# Side-chain replacements in a nanobody against a Pantoea antitoxin

The target was a type II toxin-antitoxin system Phd/YefM family antitoxin from Pantoea: MNTVNSRAARDTWAATLDAALVEPIEVTRNGGKESVVMLSKSEFESLKRIQLEKDMDYILDRHANTFKALADR

The starting nanobody, numbered sequentially along its chain, was: QVQLQESGGGLVQAGGSLRLSCAASGRTSSIDIVAWFRQTPGKEREFVAAIYWLGGLPLYADSVKGRLTISRGNAKNTVSLQMNVLKPDDTAVYYCAAIRFTRGGIIDYWGQGTQVTVSS

No experimental measurements were used; all structures and binding effects are computational predictions.

1. The first mutant changed leucine 59 to isoleucine in CDR2 and phenylalanine 101 to leucine in CDR3, with a positive predicted effect. Ile59 kept leucine's contacts with target Leu52, Glu53 and Met56 and also reached Arg49. The smaller Leu101 still met target Asp55 but lost Tyr58 and Ile59. A closer CDR2 fit may have outweighed that loss, though the replacements were not tested separately. Both were carried forward.

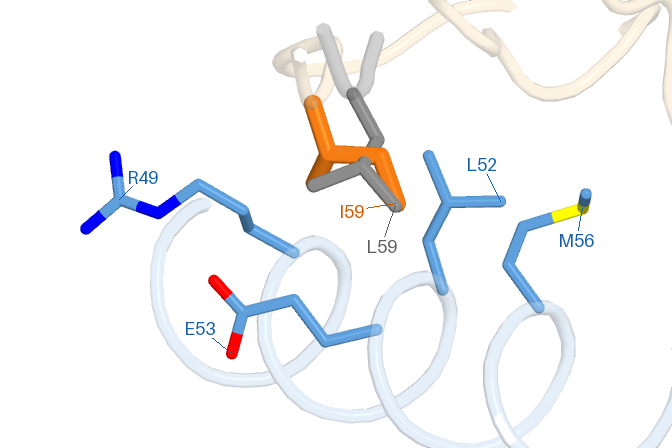
Leucine 59 to isoleucine beside target Arg49, Leu52, Glu53 and Met56, with the old side chain gray, the new one orange and target residues blue. Here and below, any dashes link polar atoms that lie close in one sampled model; the text follows the consensus of the predictions, so the two can differ.

2. Changing isoleucine 33 to phenylalanine, tyrosine 52 to glutamine, glycine 55 to aspartate and isoleucine 106 to valine was computed to be strongly unfavorable, leaving no reliable model of the complex. In the best design so far, binder Tyr52 lay against target Lys48, Gln51 and Leu52 and hydrogen-bonded to Asp55 and the Leu52 backbone. Glutamine may have been a poor substitute for that ring, but any of the four changes could have contributed.

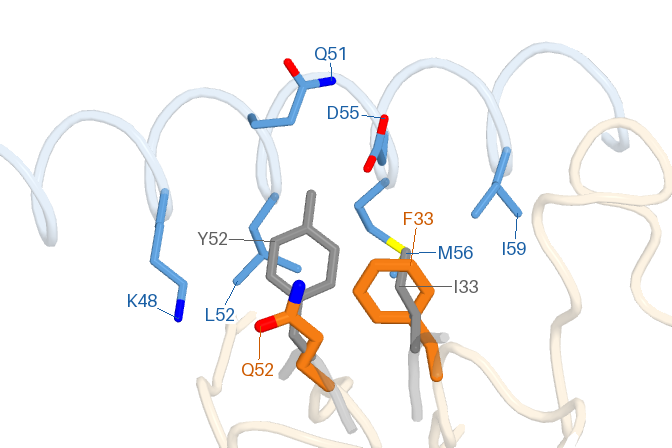
Isoleucine 33 to phenylalanine and tyrosine 52 to glutamine near target Leu52, Asp55 and Met56.

3. Isoleucine 33 to leucine with tyrosine 52 to phenylalanine had a large negative predicted effect, and the binder could not be placed with confidence. Leucine reshaped a CDR1 side chain that had rested on target Leu52 and Met56. Phenylalanine lacks the hydroxyl needed for a side-chain hydrogen bond to target Asp55, a plausible cost.

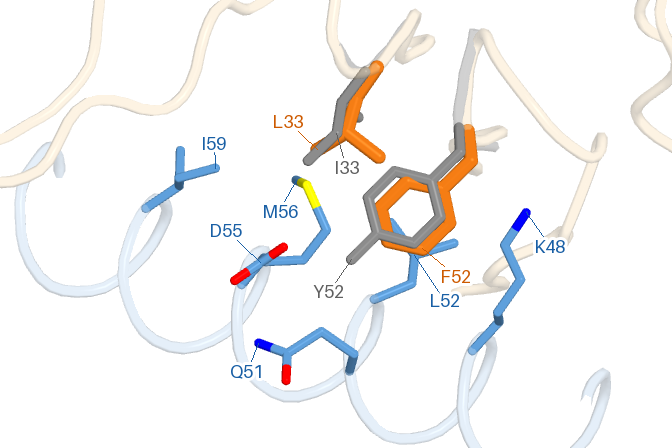
Tyrosine 52 to phenylalanine and isoleucine 33 to leucine, overlaid on the earlier pose near target Leu52, Asp55 and Met56.

4. The next mutant combined isoleucine 51 to leucine, leucine 57 to isoleucine, isoleucine 59 to valine and glycine 105 to leucine. Its predicted effect was sharply negative, with no dependable binding geometry. Valine shortened a side chain that had touched four target residues, while Leu105 added bulk close to target Tyr58, Ile59 and His63. Lost packing and crowding were both possible causes.

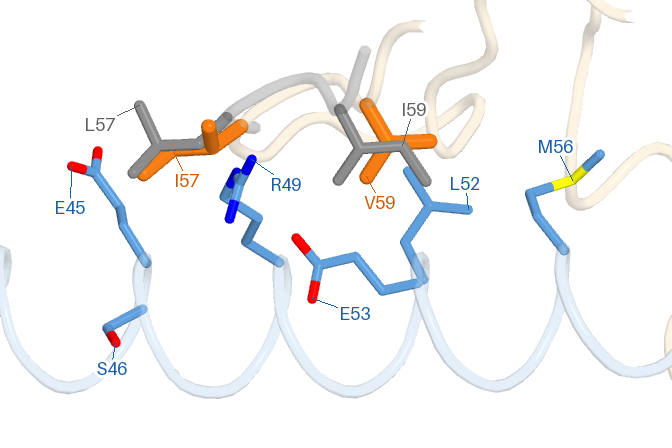
Isoleucine 59 to valine and leucine 57 to isoleucine near target Glu45, Arg49, Leu52 and Met56.

5. Leucine 57 to arginine and proline 58 to tyrosine were together computed to be highly unfavorable, and the binder's position became uncertain. Its Leu57 had lain against target Glu45 and Arg49, so arginine faced a like charge as well as an opposite one. Tyrosine also replaced a compact, rigid residue that had only grazed target Arg49 and Leu52.

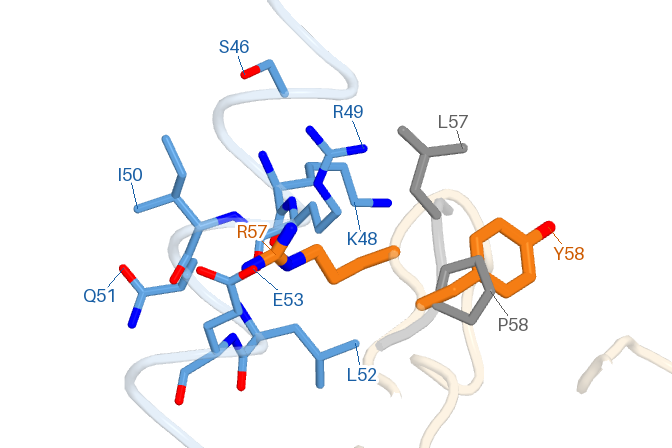
Leucine 57 to arginine and proline 58 to tyrosine, overlaid on the earlier pose near target Arg49 and Leu52.

6. For leucine 57 to aspartate, isoleucine 59 to leucine, leucine 101 to phenylalanine and isoleucine 106 to valine, the predicted effect was negative. Asp57 kept contact with target Arg49 but sat near Glu45, probably repelling it. Binder Leu59 no longer reached Arg49. Phe101 regained target Tyr58 and Ile59, and Val106 met Tyr58, but these gains evidently did not compensate.

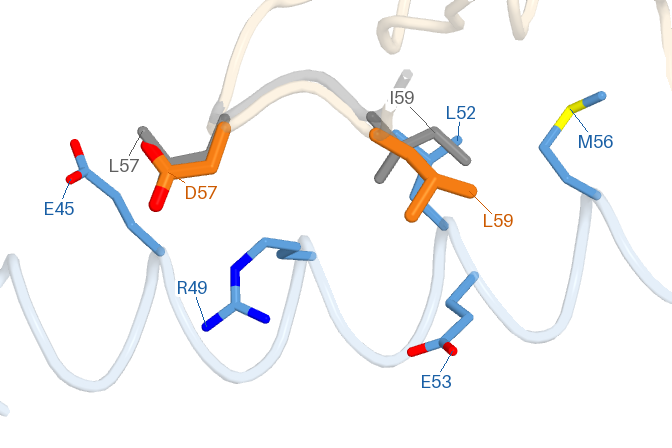
Isoleucine 59 to leucine and leucine 57 to aspartate beside target Glu45, Arg49 and Leu52.

7. Alanine 35 to phenylalanine, glycine 105 to proline, isoleucine 106 to lysine and isoleucine 107 to valine were computed to be very unfavorable, yielding no trustworthy complex. Binder Ile107 had packed against target Ile59, His63 and Phe67, and valine offered less surface. Proline may also have distorted CDR3, and lysine brought positive charge near target Arg62.

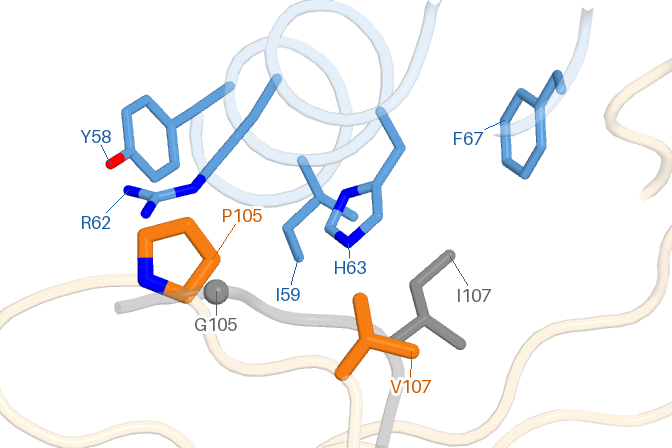
Isoleucine 107 to valine and glycine 105 to proline, overlaid on the earlier pose near target Ile59, His63 and Phe67.

8. This mutant changed glycine 55 to arginine, leucine 101 to phenylalanine, glycine 104 to leucine and glycine 105 to glutamine. The predicted effect was strongly negative, and no clear placement emerged. The backbone of binder Gly55 had hydrogen-bonded to target Lys48, and that of Gly104 to Tyr58 and Arg62. Replacing three glycines at once may have disturbed the loop shapes behind these bonds.

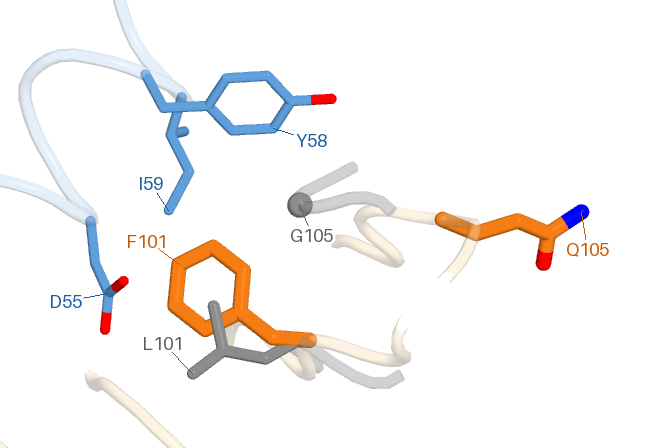
Leucine 101 to phenylalanine and glycine 105 to glutamine, overlaid on the earlier pose near target Asp55, Tyr58 and Ile59.

9. Tyrosine 52 to asparagine, isoleucine 59 to leucine, glycine 104 to serine and isoleucine 107 to threonine gave a large negative predicted effect, without a credible docked structure. Asparagine was probably too short to reproduce tyrosine's bond to target Asp55. Threonine put a polar group where isoleucine had met target Ile59 and Phe67.

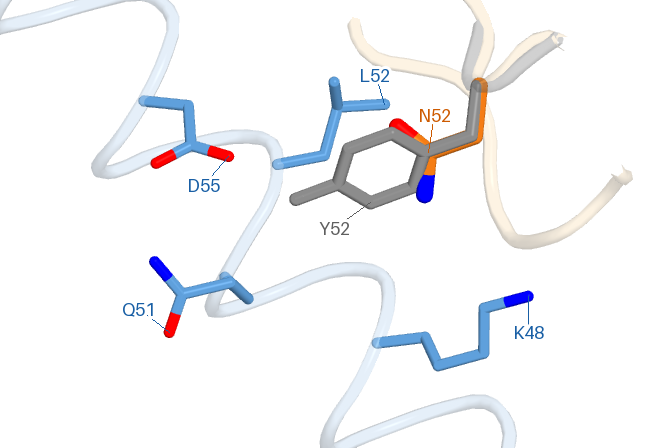
Tyrosine 52 to asparagine, overlaid on the earlier pose near target Gln51, Leu52 and Asp55.

10. Pairing tyrosine 52 to phenylalanine with isoleucine 106 to valine was computed to be strongly unfavorable, and the binding arrangement was unresolved. Binder Ile106 had only brushed target Arg62 and His63, and valine there had allowed a defined complex in mutant 6. The likelier cause was therefore the missing hydroxyl at binder position 52.

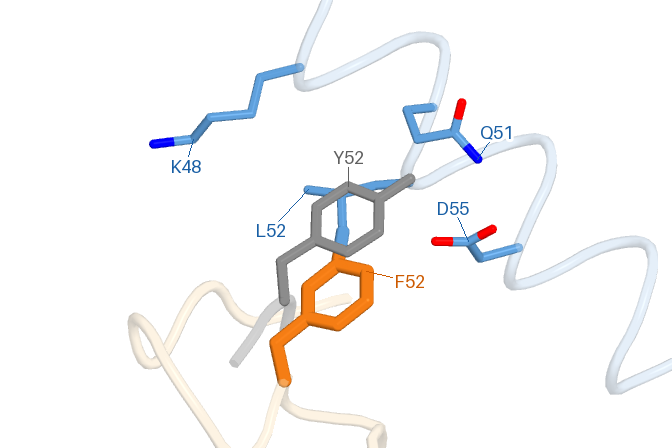
Tyrosine 52 to phenylalanine near target Lys48, Gln51, Leu52 and Asp55.

11. Glycine 56 to tyrosine, leucine 57 to glycine, proline 58 to alanine and isoleucine 106 to valine were computed to be favorable. Where Gly56 had made no stable contact, Tyr56 packed against target Phe44 and Lys48. Gly57 traded side-chain packing on target Glu45 and Arg49 for a backbone hydrogen bond to Glu45. Ala58 and Val106 remained peripheral, suggesting that the gain came from positions 56 and 57. All four replacements entered the best design so far.

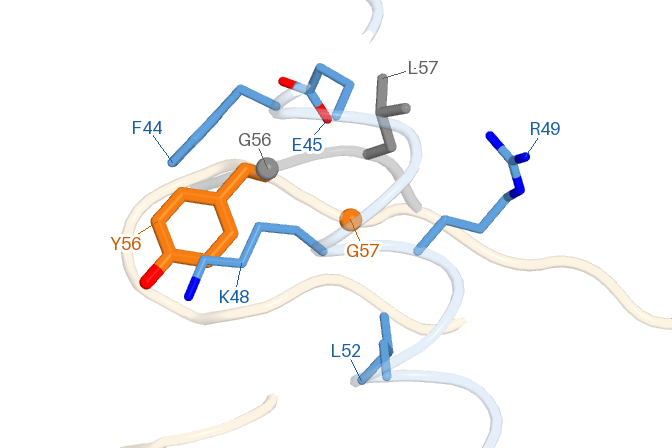
Leucine 57 to glycine and glycine 56 to tyrosine beside target Phe44, Glu45 and Lys48, with the old binder overlaid on the new pose.

12. The predicted effect of isoleucine 51 to threonine with tyrosine 52 to arginine was negative. Thr51, like isoleucine, scarcely met target Leu52. Arg52 formed a salt bridge with target Asp55 but lost tyrosine's contact with Gln51 and its bond to the Leu52 backbone. Binder Gly57 also lost its bond to Glu45. Charge pairing apparently replaced only part of tyrosine's role.

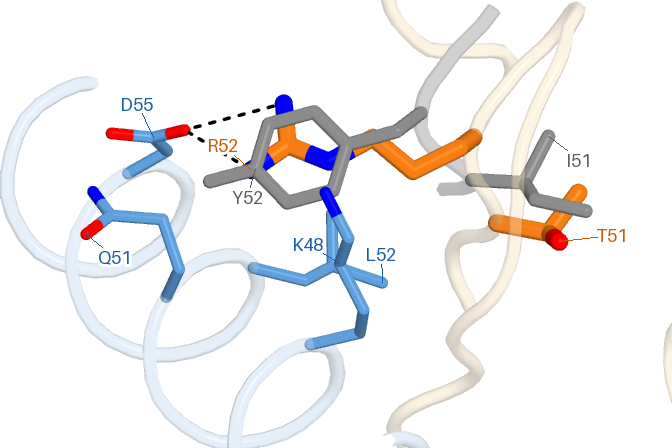
Tyrosine 52 to arginine and isoleucine 51 to threonine beside target Gln51, Leu52 and Asp55.

13. Glycine 55 to serine with glycine 104 to isoleucine was computed to be highly unfavorable. Ser55 made no lasting contact, and nearby Gly57 lost its bond to target Glu45. Ile104 packed on target Tyr58 but gave up glycine's backbone bond to Arg62. The added hydrophobic contact seemed a poor exchange for two hydrogen bonds.

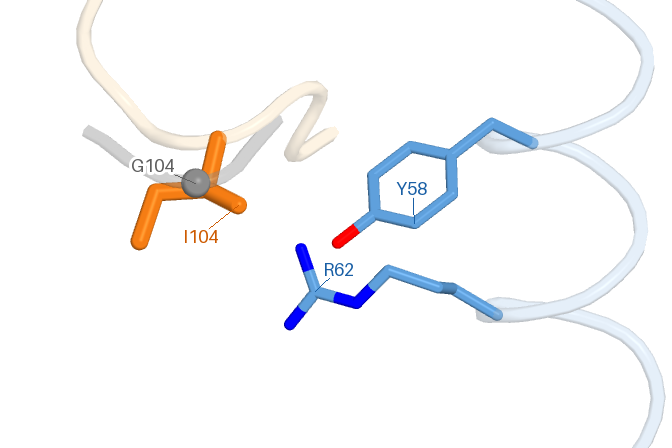
Glycine 104 to isoleucine beside target Tyr58 and Arg62.

14. Changing tyrosine 52 to histidine and glycine 57 to tryptophan had a strongly negative predicted effect and left the complex poorly defined. Histidine's shorter reach may not have spanned the gap to target Asp55. Tryptophan put a large ring where the binder's backbone had approached target Glu45.

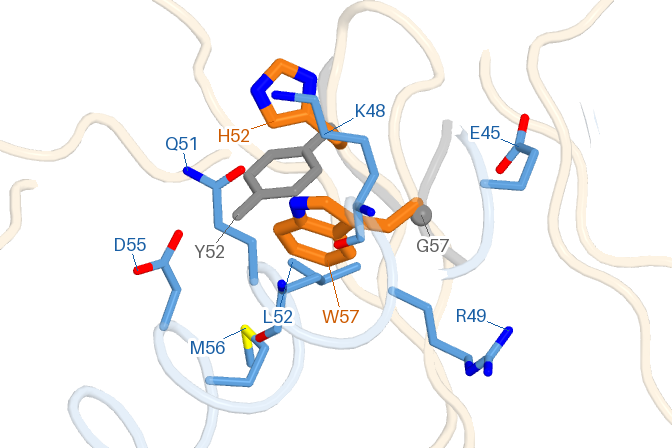
Glycine 57 to tryptophan and tyrosine 52 to histidine, overlaid on the earlier pose near target Glu45, Lys48 and Asp55.

15. Tyrosine 52 to phenylalanine, tyrosine 56 to valine, alanine 58 to proline and isoleucine 59 to arginine were computed to be very unfavorable, with no convincing orientation for the binder. The mutant lacked both the hydroxyl that had bonded to target Asp55 and the ring that had met Phe44. It also placed a charge by target Leu52 and Met56. Any of these could have mattered.

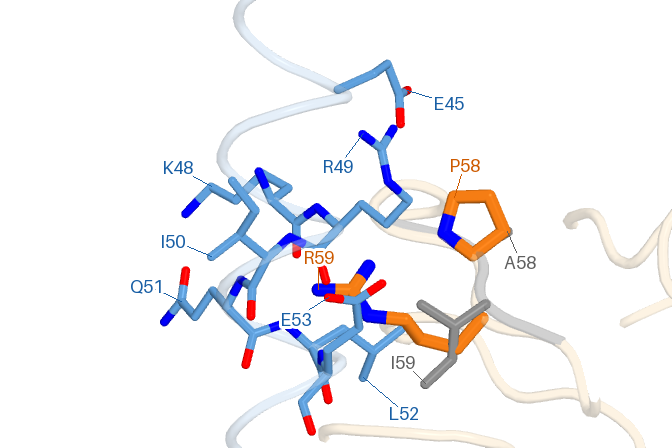
Isoleucine 59 to arginine and alanine 58 to proline, overlaid on the earlier pose near target Arg49, Leu52 and Glu53.

16. Glycine 57 to histidine with isoleucine 59 to glutamine produced a large negative predicted effect. His57 hydrogen-bonded to target Glu45 and touched Lys48, but binder Tyr56 lost both Phe44 and Lys48, possibly displaced by its larger neighbor. Gln59 lost target Arg49 and set a polar amide against Leu52 and Met56.

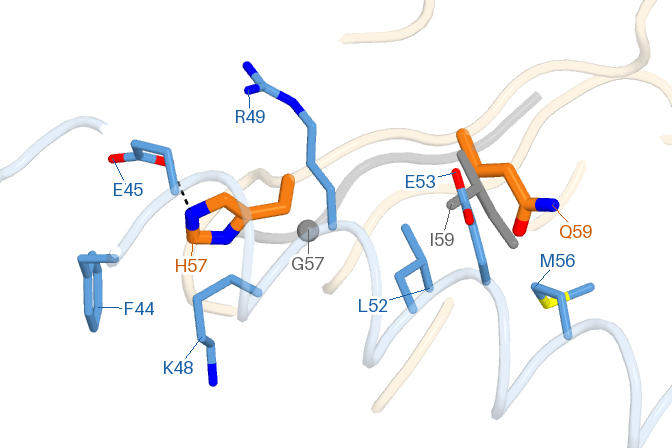
Isoleucine 59 to glutamine and glycine 57 to histidine beside target Glu45, Lys48, Leu52 and Met56.

17. The combination of glycine 57 to proline and isoleucine 107 to glutamate was computed to be strongly unfavorable. Proline, which has no backbone NH, touched target Lys48 and Arg49 but lost the Glu45 bond, and binder Tyr56 shifted from Phe44 and Lys48 to Glu45. Glu107 kept none of isoleucine's contacts with target Ile59, His63 and Phe67, consistent with a charge being unsuited to that largely nonpolar patch.

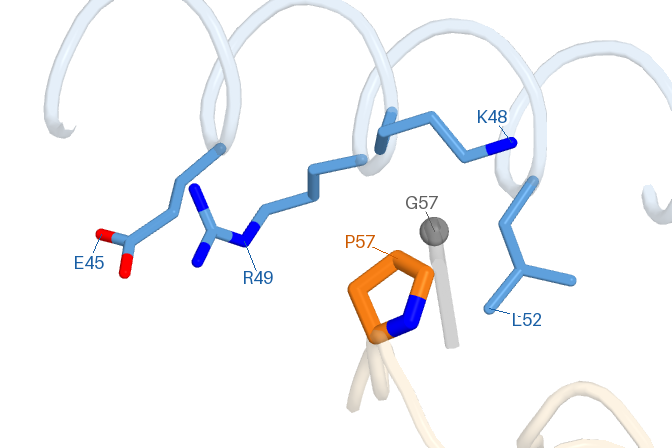
Glycine 57 to proline beside target Glu45, Lys48 and Arg49.

18. Tyrosine 56 to leucine, glycine 57 to proline, arginine 103 to aspartate and glycine 104 to alanine had a negative predicted effect. Leu56 lost target Phe44 and only grazed Lys48. Pro57 packed on target Glu45, Lys48 and Arg49, but the backbone bonds to Glu45 and, from position 104, to Arg62 both disappeared. Binder residue 103 had no steady contact before or after. New CDR3 packing on target Tyr58 apparently did not offset the losses.

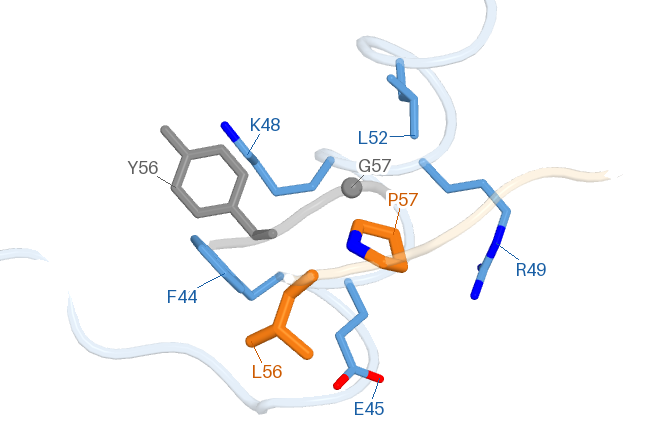
Glycine 57 to proline and tyrosine 56 to leucine beside target Phe44, Glu45 and Lys48.

19. Alanine 35 to methionine with glycine 104 to asparagine was computed to be favorable. Alanine had hardly reached target Met56, whereas the long, flexible Met35 packed on both Met56 and Leu70. Asn104 preserved the backbone bond to target Arg62. The binder's framework residues Phe37 and Phe47 exchanged target Leu60 for Ala69, and Phe37 also gained Leu70. Better filling of this hydrophobic region was a plausible, though not isolated, cause. Both replacements were kept.

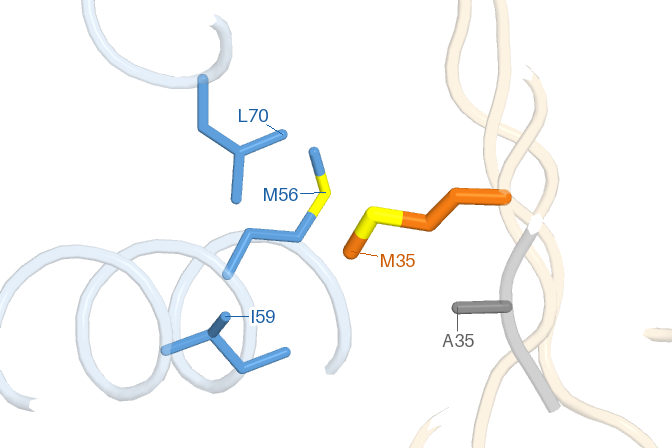
Alanine 35 to methionine beside target Met56, Ile59 and Leu70.

The best design overall was mutant 19, which accumulated the replacements of mutants 1, 11 and 19. It was computed to be far more favorable than the starting nanobody, with moderate confidence in the modelled interface.

Its sequence was: QVQLQESGGGLVQAGGSLRLSCAASGRTSSIDIVMWFRQTPGKEREFVAAIYWLGYGAIYADSVKGRLTISRGNAKNTVSLQMNVLKPDDTAVYYCAAIRLTRNGVIDYWGQGTQVTVSS

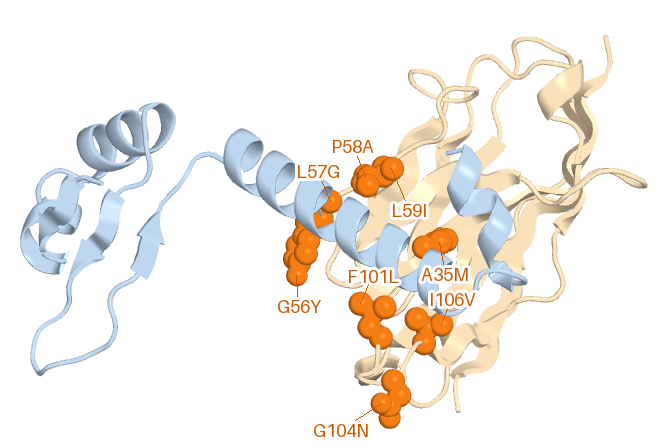
The final complex, with the target pale blue, the binder pale orange and side chains that differ from the start shown as orange spheres.

For this target, the predictions favored hydrophobic packing along the helical surface from Phe44 to Leu70, supported by a few hydrogen bonds. In CDR2, they favored tyrosine at 52 to combine packing on target Leu52 with a bond to Asp55, an aromatic ring at 56 against Phe44 and Lys48, glycine at 57 for the backbone bond to Glu45, and isoleucine at 59 against Leu52 and Met56. Nonpolar residues at binder positions 33, 35, 37, 47 and 110 suited the stretch from target Leu52 to Leu70, with methionine at 35 spanning Met56 and Leu70. In CDR3, the preference was for aliphatic residues at 99, 101, 106 and 107, near target Ile59, and for glycine or asparagine at 104 to keep the backbone bond to Arg62.

The predictions argued against replacing binder Tyr52, Gly55, Gly105 or Ile107, putting charge or large rings at 57, and placing polar side chains at 59. Because every mutant carried several replacements, these preferences remained inferences, best supported for Tyr52.